Designing an antibody against an IS66 transposase C-terminal domain

How can an antibody cover a greasy surface that is interrupted by charges? This largely helical site on the transposase IS66 C-terminal domain-containing protein from Eubacteriales mixes leucine, isoleucine and aromatic rings with acids and bases. Nonpolar groups gain from being shielded from water, while charged groups generally need a partner to make up for the water they lose. All structures and binding effects here are model predictions, and experiments might tell a different story.

The target sequence: MIDTINGAKTSAIIYSIVETAKANHLKPFAYVQYLLEEIPKHMEDKDRSFLEDLLPWSEKLPAEIRKG

The starting antibody Fv: VH: QVQLQQSGPGLVKPSQTLSLTCTVAGGSISNGYYFWSWIRQPAGKGLEWIGRISSSGRTNYNPSLKSRVTISVDTSKNQFSLRLSSVTAEDTAVYYCAREYLLILYLSFFMDVWGKGTTVTVSS VL: AIRMTQSPSSLSASVGDRVTITCQASQDIGILLNWYQQKPGKAPKLLIYVADTLHTGVPSRFSGSGFGTDFTFTISSLQPEDIATYYCQQSITKSPTFGQGTKLEIK

Folding the sequences together gives this model.
Amino acid sequence: MIDTINGAKTSAIIYSIVETAKANHLKPFAYVQYLLEEIPKHMEDKDRSFLEDLLPWSEKLPAEIRKG
Amino acid sequence: QVQLQQSGPGLVKPSQTLSLTCTVAGGSISNGYYFWSWIRQPAGKGLEWIGRISSSGRTNYNPSLKSRVTISVDTSKNQFSLRLSSVTAEDTAVYYCAREYLLILYLSFFMDVWGKGTTVTVSS
Amino acid sequence: AIRMTQSPSSLSASVGDRVTITCQASQDIGILLNWYQQKPGKAPKLLIYVADTLHTGVPSRFSGSGFGTDFTFTISSLQPEDIATYYCQQSITKSPTFGQGTKLEIK
């Protein structure tokens, strides 16, 4: 499963995002899904300020992503 | 090549406000991958992160300092500043400004450019 | 707050030695750990980010590894210019925290 450096790195990235969600009191699956939906919308933007809205502590995150 | 140039007084009286400024040279403070932070280090001790600000003015502060800290940005001057109110001798330290780079794949930061530091002494 | 504990607090080694410093996080941080070098009288300098990736211009004798709570920083062959204090730093929460530092000296 992690037979290549790229495969091992990809698994570590996803694991780390899940731990980030947990550390910031977010639902991990919902947060990952939200990132996958939102990042492509802005990939061509010259202004990268949307990234601060995606941070796990951002008040702009949908309320349903937060653990109640 | 981005450099951070620090300015501000090195001596502050107890109960006053410490005020430091950091000027970004060789780059724009408005870059969305970067956030601008302050870190301090008492003599012979470790590093304590104070806070960060984005070019849009959003801040995060160390909870232990939050009630006394204000970080601001002036994009027209390519500068960001630290104000720390009600200082005591415990606030004596070297103060660094730094650039934090946002790794989009990890949504995580590292501090890749540092100012040279300003020694601030809180003394009567 | 996530506590970062480094071991040892200080060490002495000879030029050419392999040096290992460890960092333990009080909770799982994935690979979101950075390493900084601070030479006496200077500002810190980023060496390694996300556990194992060398920052641009950092010599290949420096390396990092680890996952979860336990991380290792290694200098494969100590050079005189590597005298410094080394810090780990977690970046999983909005308020990053540093380890207490490891002071490295030449015997």

Numbering is sequential along each chain. Binder residues carry the label VH or VL, and unlabelled residues belong to the target. Each step mutates the working design, the best so far, and is compared with it.

Do VH F109W and VL D52T together damage the interface? Prediction: yes, binding likely suffers. In CDR-H3, VH F109 lies against target L55 and W57, whereas tryptophan keeps only W57, and VH L102 also leaves L55. In CDR-L2, threonine gives up the salt bridge from VL D52 to K9. The bulkier ring, the missing charge or both could be responsible, and neither mutation is kept.

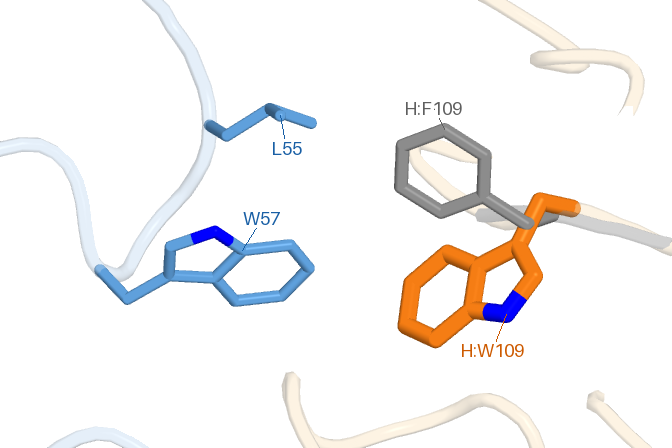
VH F109W beside target L55 and W57, with the old side chain gray, the new one orange and target residues blue. Dashes in these pictures mark polar contacts in a single prediction; the text goes by what most predictions agree on, which may be fewer bonds.

What is the expected effect of VH I104V with VL G30M? Prediction: greatly diminished binding. Beforehand, VH I104 in CDR-H3 rests on target L51, and VL G30 in CDR-L1 grazes Y15, S16 and E19. The variant cannot be placed reliably on the target, so its contacts are unknown. Methionine may be too large for a space that suits glycine, though the shorter valine could also matter. Both are dropped.

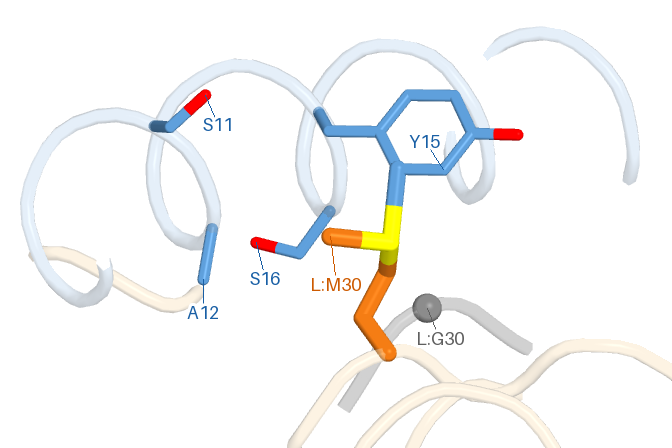
VL G30M with target S11, A12, Y15 and S16.

Is the CDR-L1 pair VL D28W and VL L32M affinity-enhancing, reducing or neutral? Prediction: affinity-reducing. Tryptophan removes an acid near target E19 and spreads over Y15, S16 and E19, but loses the aspartate's hydrogen bond to Y15. Methionine meets S16 as leucine does. Elsewhere, CDR-H3 gains I39 and I17 but loses L35, while VH N60 parts from W57 and VL I31 from A12. Relieving repulsion seems not to repay this rearrangement, and the pair is dropped.

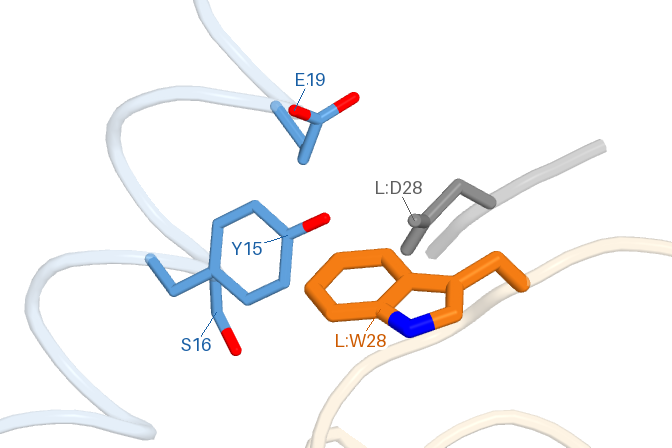
VL D28W with target Y15, S16 and E19.

Do VH Y106R and VH L107W, in CDR-H3, enhance binding? Prediction: no, they reduce it. Arginine only skims target I13 and S16, where tyrosine sits firmly against I13. Tryptophan extends the leucine's contact with L35 to Y31, L51, L54 and L55 and hydrogen-bonds to Y31, while VL D28 loosens against Y15. Extra contact may not offset a charge beside I13, or the large ring may itself fit poorly. Neither stays.

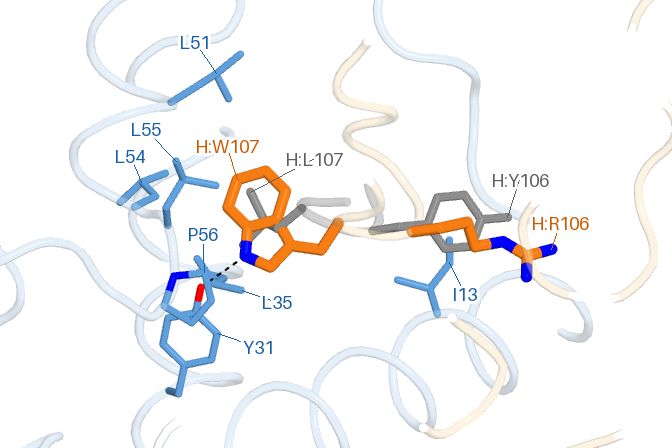
VH Y106R and VH L107W with target I13, Y31, L35, L51, L54 and L55.

How does VH Y106F rate as a modification? Prediction: neutral, most likely. Phenylalanine covers target I13 just as tyrosine does, suggesting that the hydroxyl contributes little. The working design keeps tyrosine.

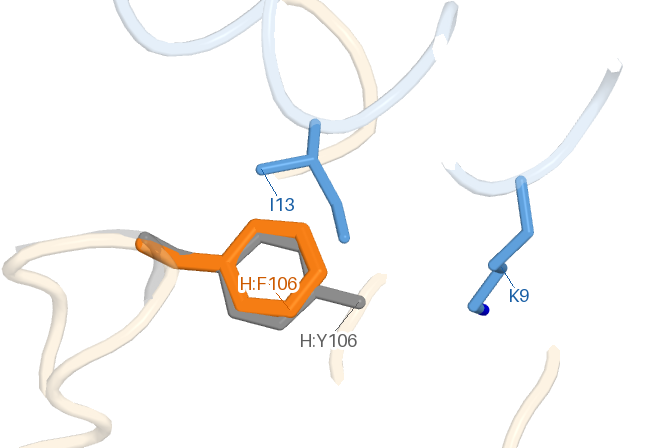
VH Y106F with target K9 and I13.

Does VL Q27W help or harm binding? Prediction: neither, really. This CDR-L1 glutamine hardly reaches target A23, whereas tryptophan lies across K22 and A23. The added surface may be too exposed to count for much, and it is not adopted.

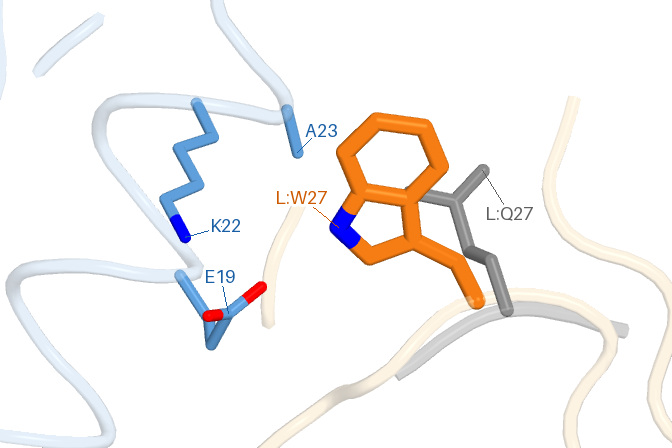
VL Q27W with target E19, K22 and A23.

Does VH L107R damage the interface? Prediction: yes, binding likely suffers. Arginine keeps the contact with target L35, adds L54 and L55, and hydrogen-bonds to Y31 and the backbone of L51 and L54. Meanwhile, VH L102 loses L51. Those bonds probably fail to repay the cost of putting a charge among leucines, so VH L107 stays.

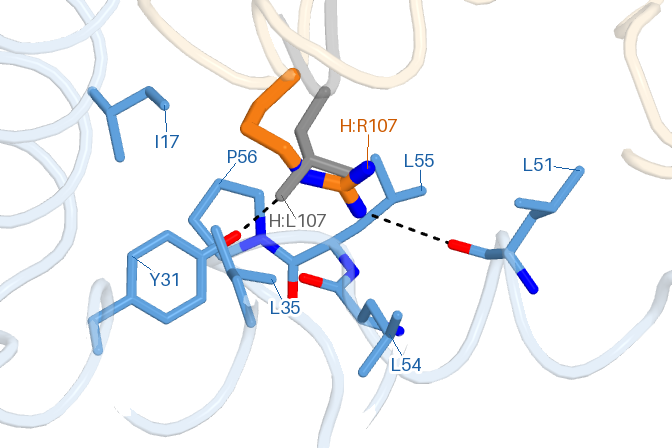
VH L107R with target Y31, L35, L51, L54 and L55.

What effect is expected from VL I31V? Prediction: enhanced binding. Valine, one carbon smaller, preserves this CDR-L1 position's backbone hydrogen bond to target S16 and gives up contact with A12. In CDR-H3, VH L105 now meets I13. Trimming the side chain may let the neighbouring loops settle more comfortably against the helix. The mutation joins the working design.

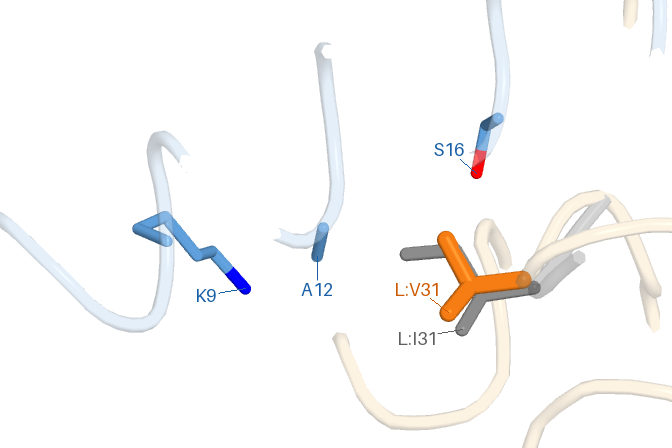
VL I31V with target K9, A12 and S16.

In which affinity category does VH G32R belong? Prediction: affinity-neutral. The CDR-H1 glycine scarcely meets target R48. Arginine leans on R48 and L51 and hydrogen-bonds to the backbone of D45, but bringing positive charges together may cancel the gain. The working design is unchanged.

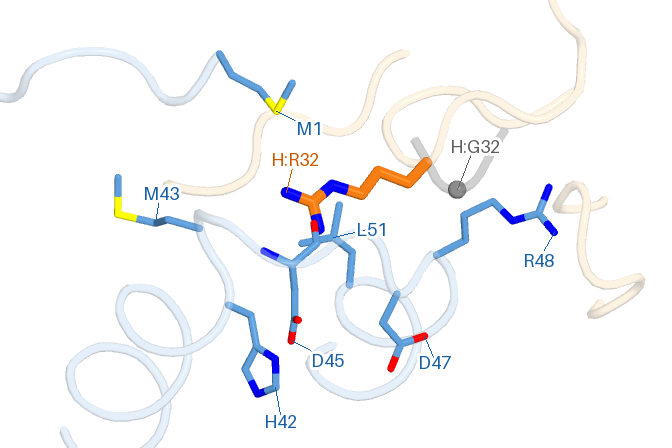
VH G32R with target D45, R48 and L51.

Does the VH S56H variant enhance binding? Prediction: no, binding is about the same. In CDR-H2, histidine preserves the serine's hydrogen bond to target E52 and adds contact with S49. Either polar side chain seems able to serve this acid, and serine is retained.

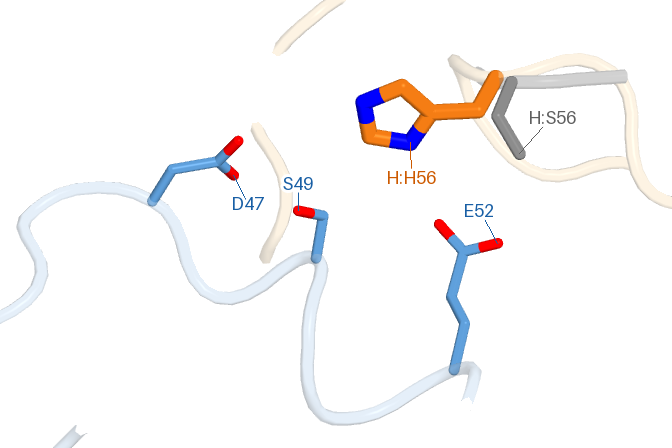
VH S56H with target D47, S49 and E52.

How should we rate VL K94W? Prediction: harmful, most likely. Both the CDR-L3 lysine and its replacement lie against target W57, so the contacts do not explain the decline. A flexible chain may fit here more easily than a rigid ring. Lysine stays.

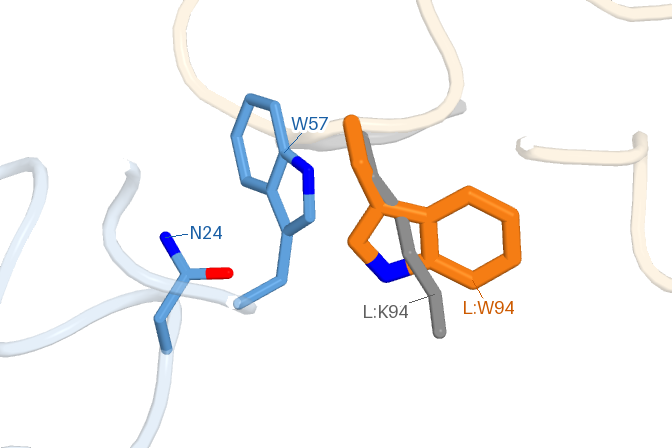
VL K94W with target N24 and W57.

Plainly put, does VL T93N help or harm? Prediction: binding hardly changes. This CDR-L3 threonine brushes target A23 and W57, and asparagine brushes only W57. The hydrogen bond from VH N60 to W57 and the contact of VL I92 with A23 also disappear, suggesting that neither is decisive. The mutation is set aside.

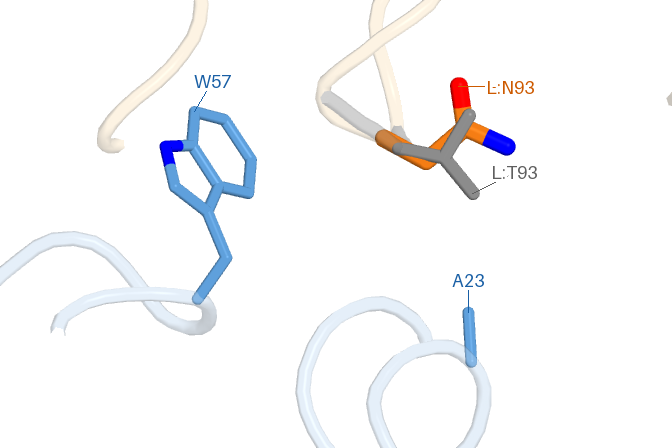
VL T93N with target A23 and W57.

Is VH G32E damaging to the interface? Prediction: no, binding likely holds at about the same level. Glutamate makes fuller contact with target R48 than glycine does, but forms no salt bridge. Opposite charges apparently need suitable geometry as well as proximity. It is not carried forward.

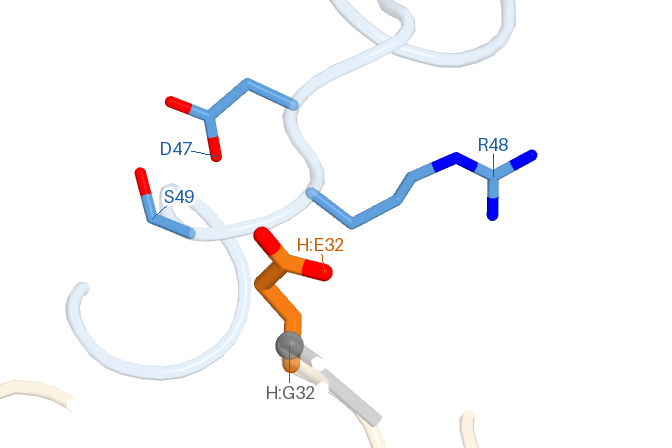
VH G32E with target D47, R48 and S49.

What should we expect from VH G32R together with VH Y33D? Prediction: enhanced binding. Arginine fills out the glycine's faint contact, lying against target R48 and S49. Aspartate trades the tyrosine's hydrogen bond to R48, and its ring contacts with R48 and L51, for a salt bridge to R48. In CDR-H3, VH I104 gains F50 and VH L107 gains Y31. Since VH G32R alone is neutral, the aspartate probably makes the difference, though it may depend on its new neighbour. Both enter the working design.

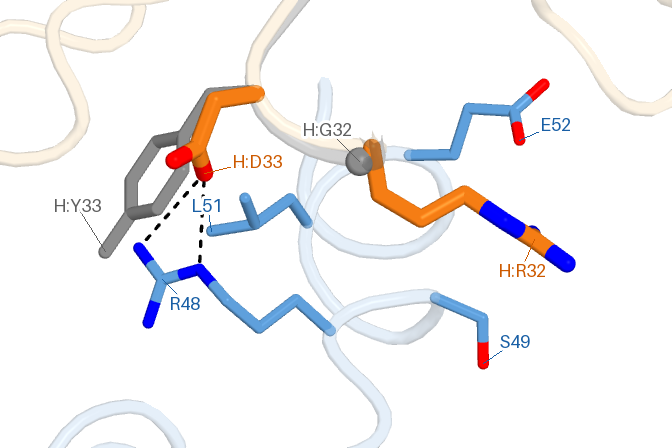
VH G32R and VH Y33D with target R48, S49, L51 and E52.

How would you categorise VH I104E with VH F109L? Prediction: affinity-enhancing. Glutamate gives up the isoleucine's contact with target F50, keeps L51 and forms a salt bridge to R48. Leucine keeps the phenylalanine's contact with W57 but loses L55.

The surroundings shift too. VH Y101 and the backbone of VH L102 engage R48, while VH R32 leaves it. VH L102 loses L55, and VH L107 exchanges Y31 for L54. Better pairing of R48 is a plausible cause, but the two mutations are not tested separately. Both are carried forward.

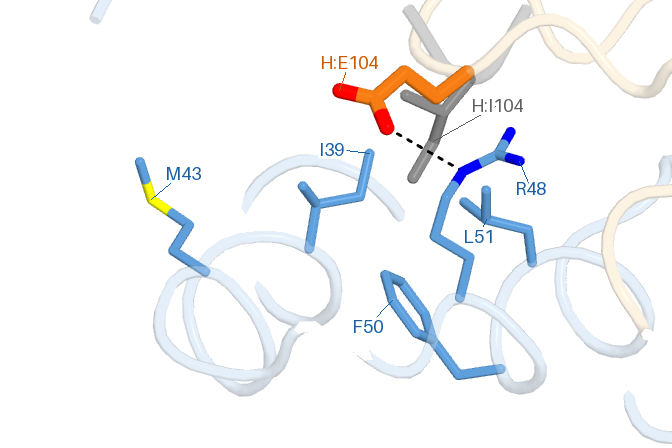
VH I104E with target R48, F50 and L51.

Does combining VH N60K and VL G30W enhance binding? Prediction: no, it reduces binding severely. The mutations replace a CDR-H2 asparagine that hydrogen-bonds to target W57 and the glycine close to Y15, S16 and E19. No trustworthy arrangement of the complex emerges. As with VL G30M, crowding at the glycine is a reasonable suspicion, but each variant includes another mutation that could be responsible. The pair is dropped.

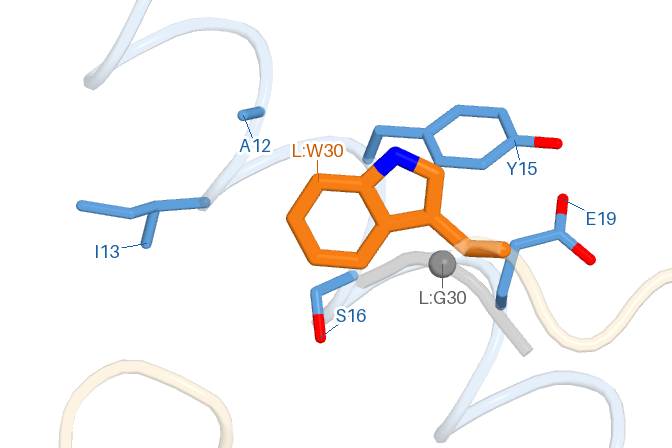
VL G30W with target A12, Y15, S16 and E19.

What rating does VL I92M earn? Prediction: harmful, most likely. In CDR-L3, isoleucine nestles against target E19, T20 and A23, and its backbone hydrogen-bonds to N24. Methionine retains only E19 and T20, and the framework residue VL G68 loses a backbone hydrogen bond to Y15. The branched side chain may hold this region in place better than a flexible one, so isoleucine stays.

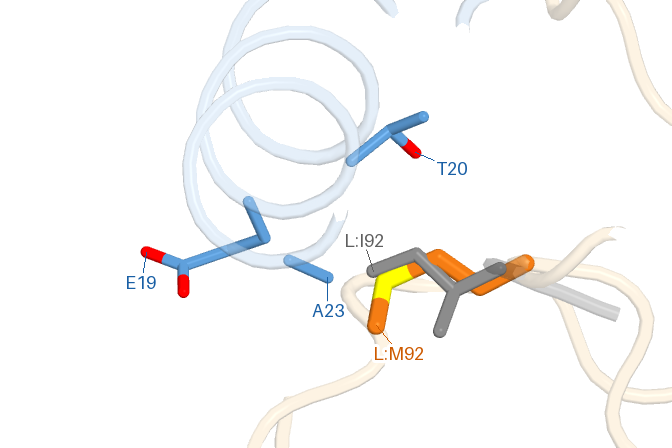
VL I92M with target E19, T20 and A23.

Does VH Y106G help or harm? Prediction: it harms binding. Without the ring, only faint contact with target I13 and I17 remains. VH E104 loses its salt bridge to R48, and VL G68 its bond to Y15. New contacts from VH Y101 to R48, VH L102 to L55 and VL F67 to A12 apparently do not compensate. Given the neutral phenylalanine result, the ring probably both covers I13 and steadies CDR-H3. Tyrosine is kept.

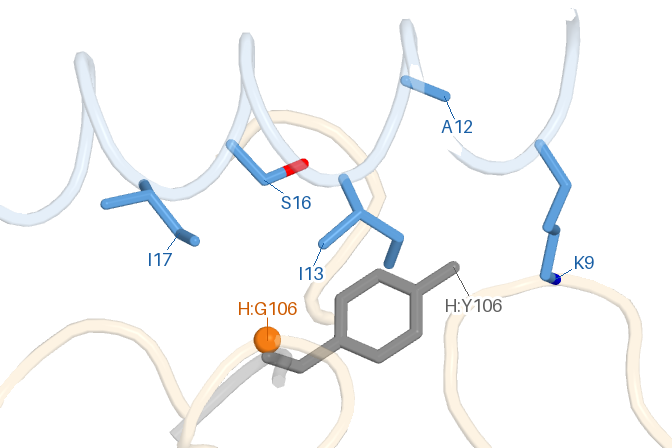
VH Y106G with target I13, S16 and I17.

The best design overall carries VH G32R, VH Y33D, VH I104E, VH F109L and VL I31V. It is predicted to bind far better than the starting antibody, with a confidently modelled interface.

Its sequence: VH: QVQLQQSGPGLVKPSQTLSLTCTVAGGSISNRDYFWSWIRQPAGKGLEWIGRISSSGRTNYNPSLKSRVTISVDTSKNQFSLRLSSVTAEDTAVYYCAREYLLELYLSLFMDVWGKGTTVTVSS VL: AIRMTQSPSSLSASVGDRVTITCQASQDIGVLLNWYQQKPGKAPKLLIYVADTLHTGVPSRFSGSGFGTDFTFTISSLQPEDIATYYCQQSITKSPTFGQGTKLEIK

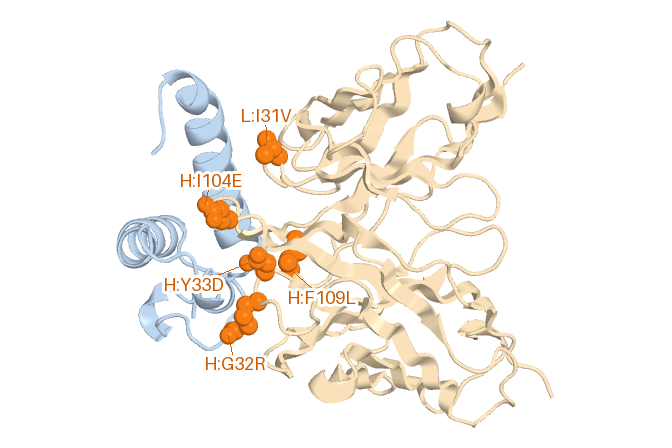
The whole final complex, with the target pale blue, the binder pale orange and side chains that differ from the start shown as orange spheres.

What, then, does this target want? The predictions favor acids placed to form salt bridges with R48, as VH D33 and VH E104 do. Nearby, target E52 takes hydrogen bonds from VH S54 and VH S56 and salt bridges from VH R32 and VH R58, the latter also pairing with D53.

On the nonpolar surface, they favor an aromatic ring at VH 106 against I13, supported by VH L105, and leucine at VH 107 against L35 and L54. VH L102 and VH F35 cover L51 and L55, while VH L109 and the slender VL K94 meet W57. Along the helix bearing Y15 and S16, the favored side chains are compact: valine at VL 31, branched isoleucine at VL 92 and probably glycine at VL 30. VL D28 and VL F67 hold Y15.

The predictions argue against a positive charge at VH 107, removing the ring at VH 106, tryptophan at VL 94 and methionine at VL 92. Bulk at VL 30 and giving up the bridge from VL D52 to K9 also look risky, though both are tested only alongside other mutations. Extra contact at VL 27 or VH 56 brings no clear computed gain, so well-placed charges and a close fit appear to matter more than added surface.